The target is a T9SS C-terminal target domain-containing protein.

Target sequence: MFIDDIELSMDVSSDVRDDVNINSFELKQNYPNPFNPSTVISYSIPQNAFVTLKVYNILGNEVSTLVNEQKAAGNYSVTFNASQLSTGIYFYTLQSGNYSETKKLILMK

Starting minibinder: SIDEIMELMDIVAEGIFEYNKMKKANPKNAKKYEKLIKLLAEAYEELQRMLEEEMAEEEEEEEEEQ

Folding the sequences together gives this model.
């Protein structure tokens, strides 16, 4: 009768989920895009780090903060609800330490 | 058309984004970049109004046909 076959057994490279890219920070394009009024922003964190994900209008003014906390390594998703914003183009930036990446999203109400 | 207005808005928004980067990198020229950004922002706002009007007109036409 096997009691301890879960997680403790062996050094295998497949213990890491192969469909998860945790070797680097990554900011993915939101989906759907264009969107109305909600979209999903996905990103990857390669190691425990303090992370912000913020949305800005075209003038650079922050219109939303979606993430502002310490995050463990992994793949994440967050929903951005833009029901209170006007149709147009916005920028979203994932930032942690020296890493910073910005992409565009298109709200079509 | 809606597609044409959106394409112009995209071009203008990218321009504003790039000029803001140049402004931060070149503080001596900040007032020049601020003037350019303001003009582009005004154009963007006009395009945005045009887009909203075009989208509203398409919705009214679809309702009247039914």
């Amino acid at each position: 009768m096997f009691i301890d076959d879960i997680e403790l057994s062996m050094d295998v490279s497949s213990d890491v989920r192969d469909d998860v890219n945790i070797n680097s920070f990554e900011l993915k394009q939101n989906y759907p895009n264009p969107f109305n009024p909600s979209t999903v922003i996905s990103y990857s964190i390669p190691q425990n780090a303090f992370v912000t994900l913020k949305v800005y209008n075209i003038l650079g003014n922050e219109v939303s903060t979606l993430v502002n906390e310490q995050k463990a390594a992994g793949n994440y998703s967050v929903t951005f609800n833009a029901s209170q914003l006007s149709t147009g183009i916005y920028f979203y930036t994932l930032q942690s330490g020296n890493y910073s990446e910005t992409k565009k999203l298109i709200l079509m109400k | 058309s809606i597609d044409e207005i959106m394409e112009l808005m995209d071009i203008v928004a990218e321009g504003i984004f790039e000029y803001n980067k140049m402004k931060k990198a070149n503080p001596k020229n900040a007032k020049k970049y601020e003037k350019l950004i303001k003009l582009l922002a005004e154009a963007y706002e006009e395009l945005q109004r045009m887009l909203e009007e075009e989208m509203a007109e398409e919705e009214e036409e679809e309702e009247e046909e039914q």

All structures and binding outcomes described here come from a prediction model, and none has been measured.

## Mutant 1: E14→W/M55→W

In the starting binder, E14 on helix 1 lies against target K104 and forms a salt bridge with it, while M55 on helix 2 rests on target M108. With tryptophan at both positions, predicted affinity falls sharply. The model cannot place the binder reliably, so there are no new contacts to read. Added bulk or lost charge could be responsible, and this pair alone cannot tell us which position matters.

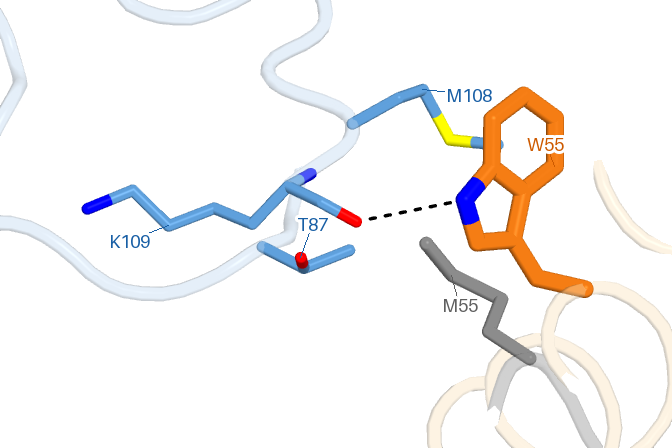
M55→W is shown with the old side chain in gray, the new one in orange, and target T87, M108 and K109 in blue. Dashes in these pictures mark polar contacts in a single prediction; the text counts only contacts that most of the models share.

## Mutant 2: M9→F

Binder M9, on helix 1, only grazes target G88 and I89. Phenylalanine here is predicted to be severely damaging, and again no trustworthy binding pose emerges. A rigid ring may not fit where a flexible methionine can bend out of the way.

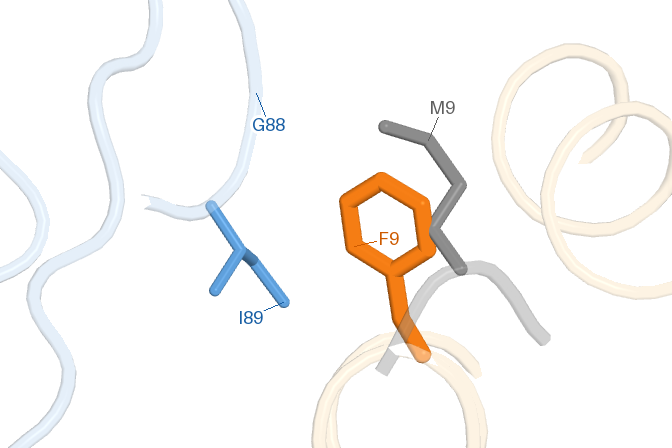
M9→F is shown beside target G88 and I89.

## Mutant 3: F17→N

The ring of binder F17, on helix 1, sits against target F91 and T102. The asparagine mutant scores about level with the parent sequence and is not kept. N17 finds no consistent partner, and the binder docks differently. The tie therefore says little about what the ring contributes in the original pose.

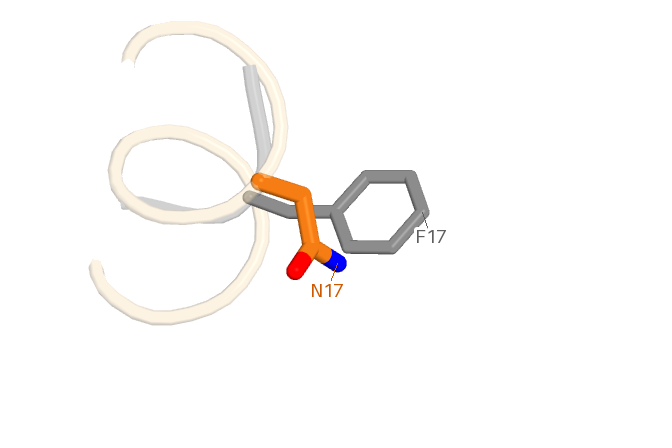
F17→N is shown with the old binder overlaid on the new pose and no target residue near enough to draw.

## Mutant 4: E14→Q

This change removes the charge from binder E14, the salt bridge partner of target K104, while keeping its length. Predicted affinity is essentially unchanged, and glutamate stays. Q14 hydrogen bonds to the same lysine in a shifted pose, which suggests that a neutral polar group with enough reach can stand in for the acid.

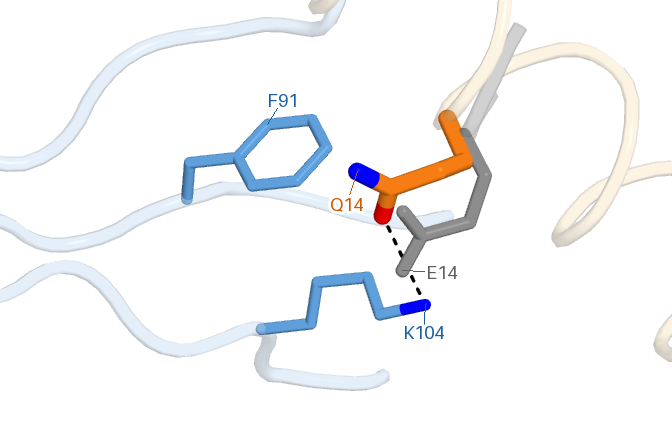
E14→Q is shown with target F91 and K104.

## Mutant 5: M6→L

Binder M6, early in helix 1, leans on target M108. With leucine, predicted affinity rises, and this mutant becomes the parent sequence. L6 keeps the same partner. Farther along the binder, I16 now meets target L59 and N20 hydrogen bonds to that residue's backbone, while E14 loses its packing against target K104. The shorter, branched side chain may let the whole helix settle more favorably.

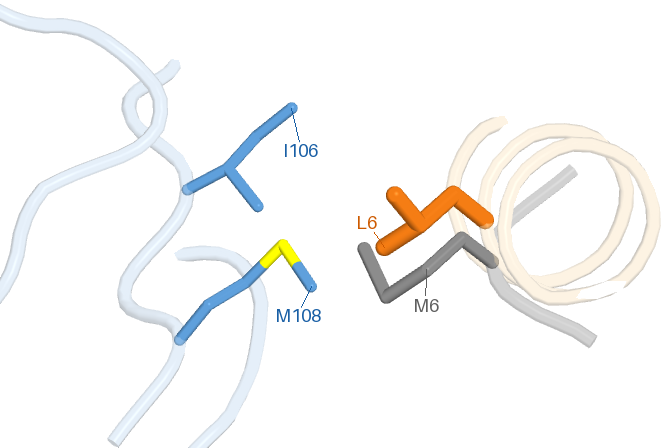
M6→L is shown with target I106 and M108.

## Mutant 6: I2→M

Near the binder's N terminus, I2 makes only glancing contact with target M108. Methionine is predicted to be tolerated but brings no advantage, so I2 stays. M2 is just as peripheral, and a new contact between binder M55 and target K109 makes no evident difference.

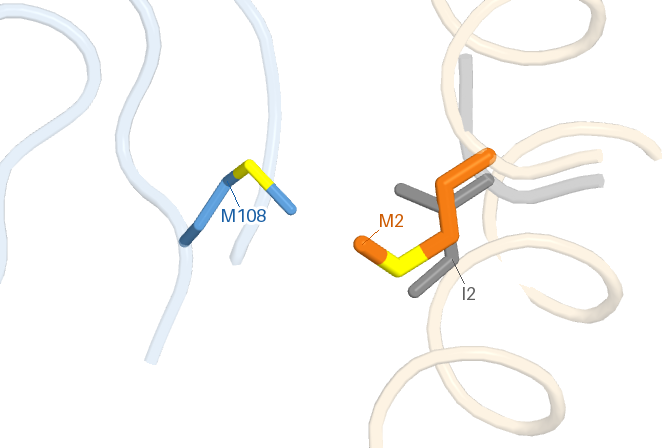
I2→M is shown near target M108.

## Mutant 7: I2→F

The same binder isoleucine, at the fringe of target M108, now becomes aromatic. This mutant scores below the parent sequence. F2 does pack against the target methionine, so the contacts do not explain the decline. Touching more of the target is no guarantee of a better prediction.

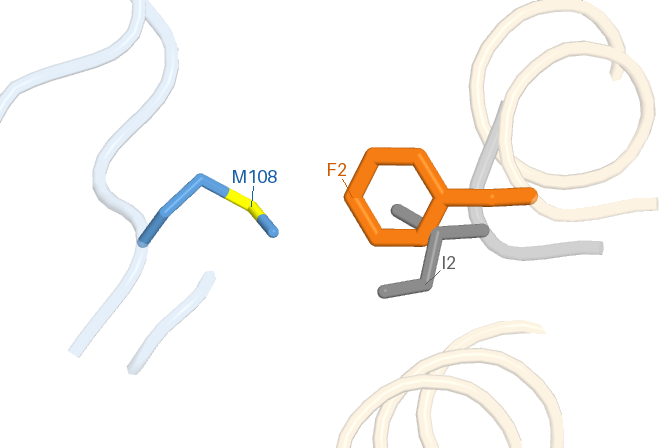
I2→F is shown near target M108.

## Mutant 8: L51→T

On helix 2, binder L51 lightly brushes target T87 and M108. Predicted affinity falls steeply with threonine. T51 has no lasting contact with the target, and binder I16 loses target L59. Leucine may help hold the helices in their binding arrangement, a job poorly suited to a smaller, β-branched residue with less helical preference.

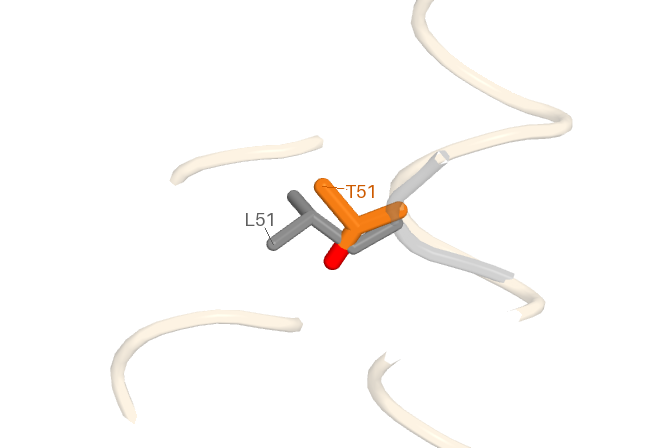
L51→T is shown with the old binder superimposed on the new pose and no target residue within drawing range.

## Mutant 9: D10→T

Binder D10, on helix 1, both packs against target K104 and pairs with its charge. Threonine is predicted to be advantageous and joins L6 in the parent sequence. T10 gives up the salt bridge but still touches the lysine, and binder E14 gains packing against target F91 and K104. Since E14 already supplies a countercharge, a compact neutral neighbor may be more useful than another acid.

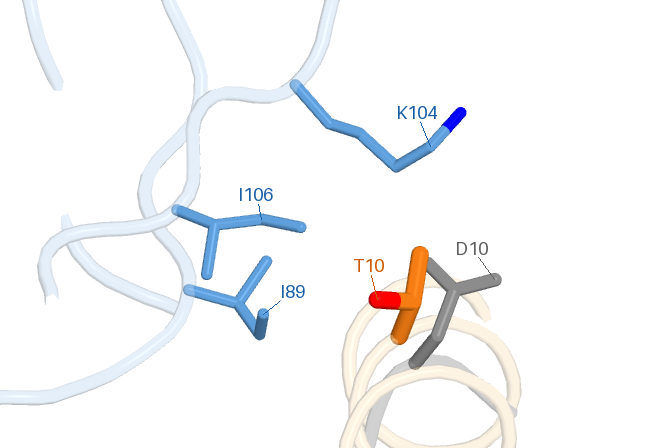
D10→T is shown with target I89, K104 and I106.

## Mutant 10: I2→L/L51→Y

Both binder residues sit at the margin of target M108, and L51 also skims target T87. The double mutant scores far below the parent sequence. L2 has no regular partner, while Y51 presses against target M108. The tyrosine could be too large for this spot, which would fit position 51 needing something leucine-sized, but the two changes are not separated here.

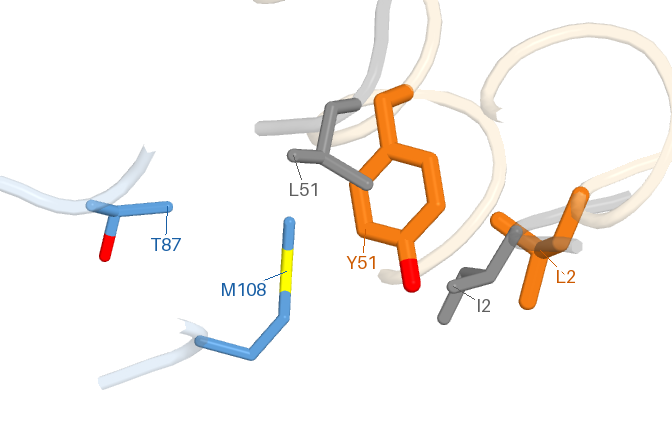
I2→L/L51→Y is shown with target T87 and M108.

## Mutant 11: E14→N

In the parent sequence, binder E14 lies against target F91 and K104 and retains its salt bridge. Predicted affinity falls when it becomes asparagine. N14 scarcely reaches either residue, and binder F17 loses contact with target G60. Glutamine is also neutral and is tolerated in mutant 4, so the shorter reach is the likelier problem, although the backgrounds differ.

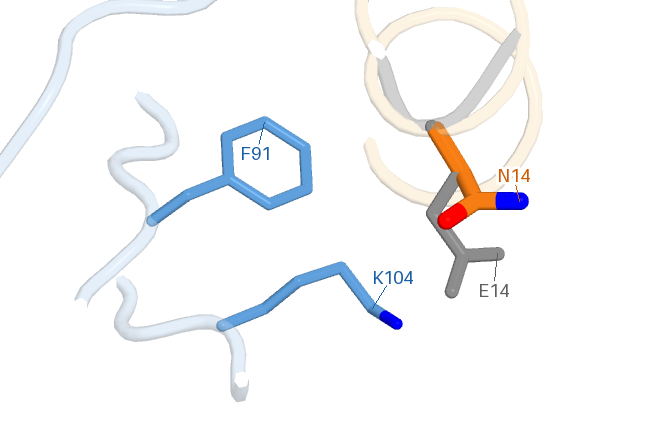
E14→N is shown with target F91 and K104.

## Mutant 12: Q48→L

Binder Q48, on helix 2, hydrogen bonds to the backbone of target T87 in the starting design but hardly meets it in the current parent sequence. The leucine mutant scores above that sequence and is carried forward. L48 packs against target T87, although binder E14 loses its packing on target F91 and K104. Leucine favors helices and suits threonine's methyl group, so it plausibly offers more than an underused amide.

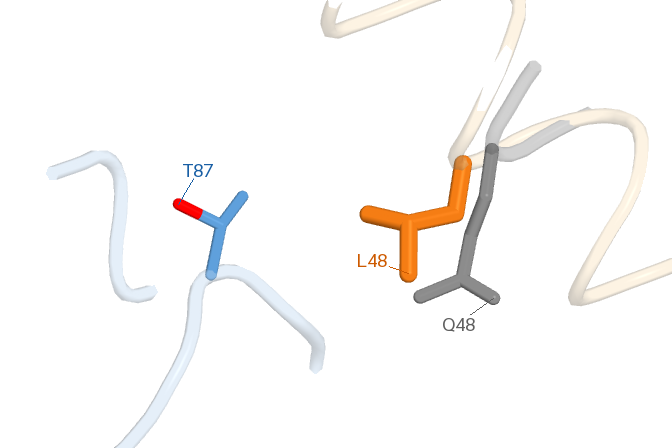
Q48→L is shown beside target T87.

## Mutant 13: T10→Y

Binder T10 is a small side chain resting on target K104. Replacing it with tyrosine is predicted to be damaging. Y10 spreads across target I89, K104 and I106 and hydrogen bonds to target N33, but binder Y44 loses its packing against I89. The new ring may win its contacts at the expense of how well helix 2 sits.

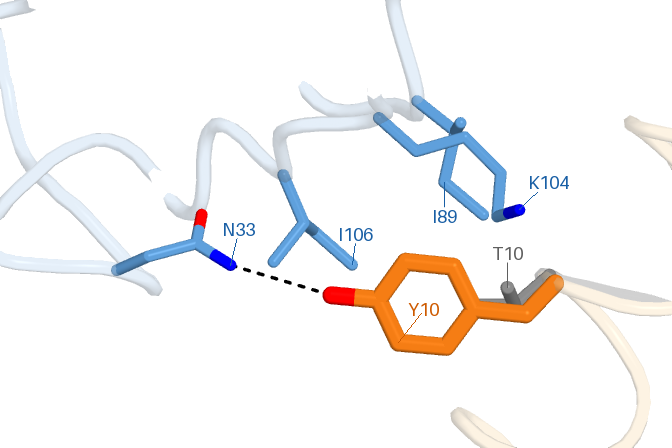
T10→Y is shown with target N33, I89, K104 and I106.

## Mutant 14: M55→W

Binder M55, which rests on target M108, now becomes tryptophan on its own. Predicted affinity holds about steady, and the change is not adopted. W55 keeps that contact and hydrogen bonds to the backbone of target K109, while binder L51 closes onto M108. There seems to be room for bulk here, which points to E14→W as the likelier trouble in mutant 1, allowing for the different parent sequence.

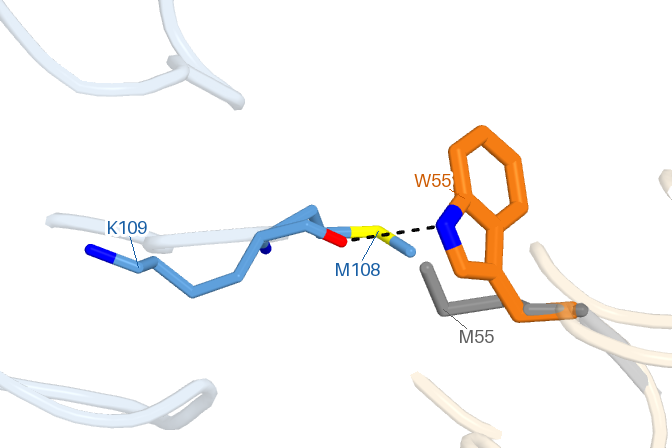
M55→W is shown with target M108 and K109.

## Mutant 15: I2→L/I16→V

On helix 1, binder I2 just reaches target M108, and I16 sits against target I58. The pair is predicted to be tolerated, with no gain, so the parent sequence stands. L2 makes no persistent contact, V16 still meets target I58, and the backbone of binder F17 gains a hydrogen bond to the I58 backbone. A smaller aliphatic residue appears adequate at 16, and the tolerance of L2 casts more suspicion on Y51 in mutant 10.

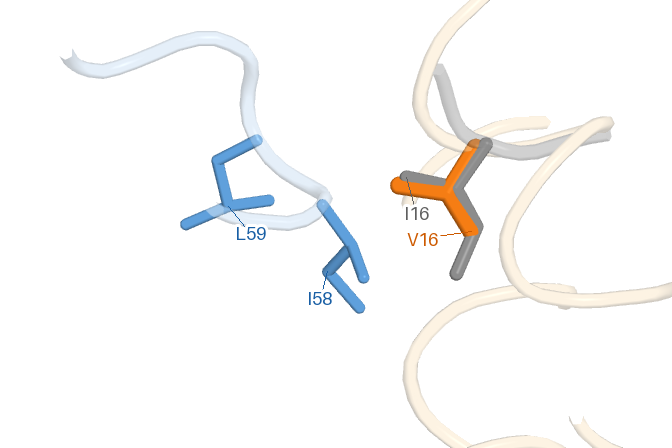
I16→V is shown with target I58 and L59.

## Mutant 16: N20→A/M55→R

Binder N20 on helix 1 contacts target L59, and M55 on helix 2 contacts target M108. Predicted affinity rises, and both changes enter the parent sequence. A20 and R55 keep those partners, R55 adds a hydrogen bond to the backbone of target K109, and binder F17 forms a backbone-to-backbone hydrogen bond with target I58.

Alanine may steady the helix, while arginine combines a long packing stem with a polar tip. Neither can be credited alone, and similar hydrogen bonds appear in mutants 14 and 15 without a gain.

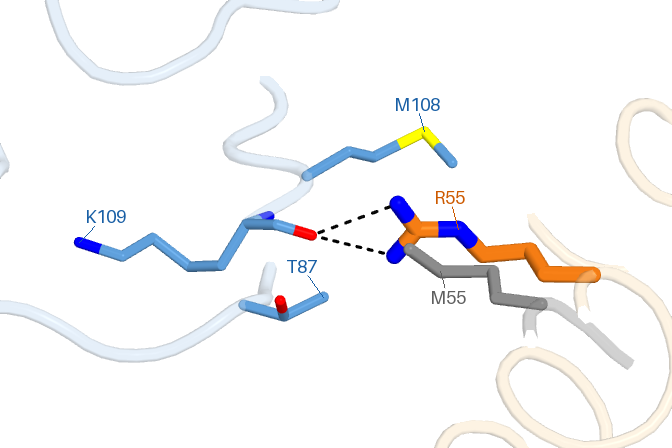
M55→R is shown with target T87, M108 and K109.

## Mutant 17: Y44→K/L48→R

On helix 2, binder Y44 lies across target I58 and I89 and hydrogen bonds to the I89 backbone, while L48 covers target T87. With both made basic, predicted affinity falls a long way. K44 retains only I58, and R48 has no stable partner. Binder F17 also trades its packing on target Y56 for I58. Flexible, charged side chains probably suit this largely nonpolar patch poorly, though their separate costs are unknown.

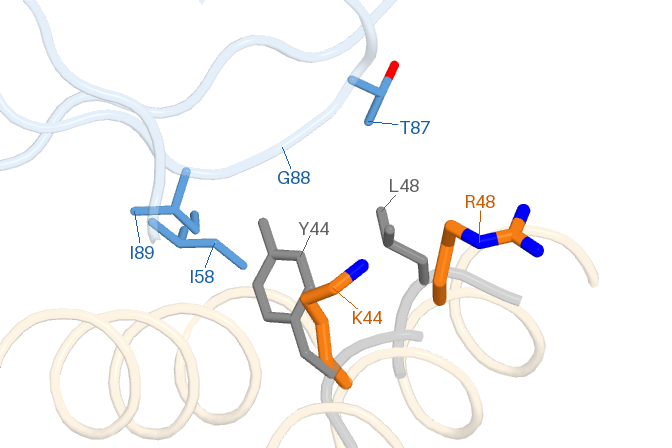
Y44→K/L48→R is shown with target I58, T87, G88 and I89.

## Mutant 18: A13→M

The methyl group of binder A13, midway along helix 1, nestles against target I89 and F91. Methionine is predicted to be highly damaging. M13 reaches target I58, I89, Y90 and F91, but binder L6 loses target M108, and binder F17 loses both target Y56 and its backbone bond to I58. Losses on either side suggest that the longer side chain props the helix away from the surface.

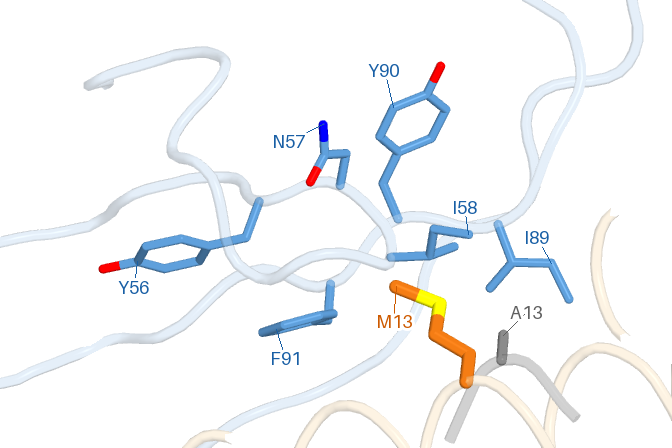
A13→M is shown with target Y56, N57, I58, I89, Y90 and F91.

## Mutant 19: I16→F/F17→I

Binder I16 touches target I58 and L59. Its neighbor F17 lies against target Y56, G60 and F91 and shares a backbone hydrogen bond with I58. Swapping the two gives a mutant that scores far below the parent sequence. F16 keeps the same partners, but I17 holds only F91 and the backbone bond is gone. In this pose the ring seems to belong at 17, although extra bulk at 16 may contribute too.

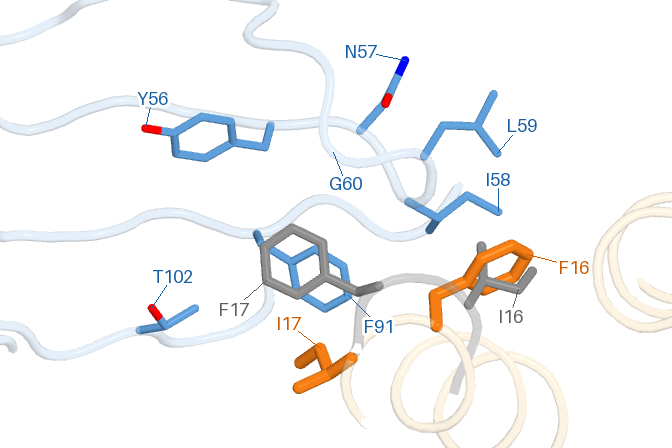
I16→F/F17→I is shown with target Y56, N57, I58, L59, G60, F91 and T102.

## What the target wants

The best design overall is mutant 16, which carries M6→L/D10→T/N20→A/Q48→L/M55→R. It scores far above the starting binder, and its interface is predicted with confidence.

Final sequence: SIDEILELMTIVAEGIFEYAKMKKANPKNAKKYEKLIKLLAEAYEELLRMLEEERAEEEEEEEEEQ

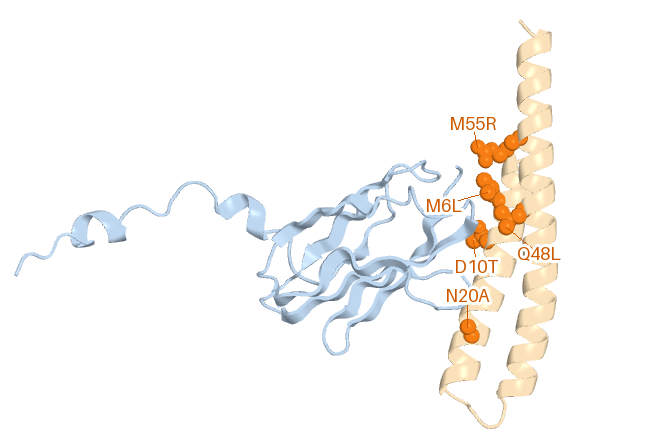
The whole final complex is shown with the target in pale blue, the binder in pale orange, and side chains that differ from the start as orange spheres.

The predictions favor a close-fitting, mostly nonpolar face over target I58, L59, I89 and F91. On binder helix 1, that means a tiny residue at 13, an aliphatic one at 16 and, in this pose, phenylalanine at 17. From helix 2, they favor tyrosine at 44, which offers both packing and a hydrogen bond to the target backbone, and leucine at 48 against target T87.

Around that center, target K104 is best served by a compact threonine at binder position 10 and a long polar residue at 14, either glutamate or, on the starting background, glutamine. Target M108 is paired with leucine at binder position 6 and a long side chain at 55, where arginine is favored in combination with alanine at 20. Binder L51 is worth keeping despite its light contact, while nothing tried at position 2 improves on isoleucine.

The predictions argue against bulk at binder positions 9, 10 and 13, a ring at 2, a shortened side chain at 14, swapping 16 and 17, and making 44 and 48 basic together. Several larger residues gain contacts and still lower predicted affinity, so judge each change by what happens across the whole interface.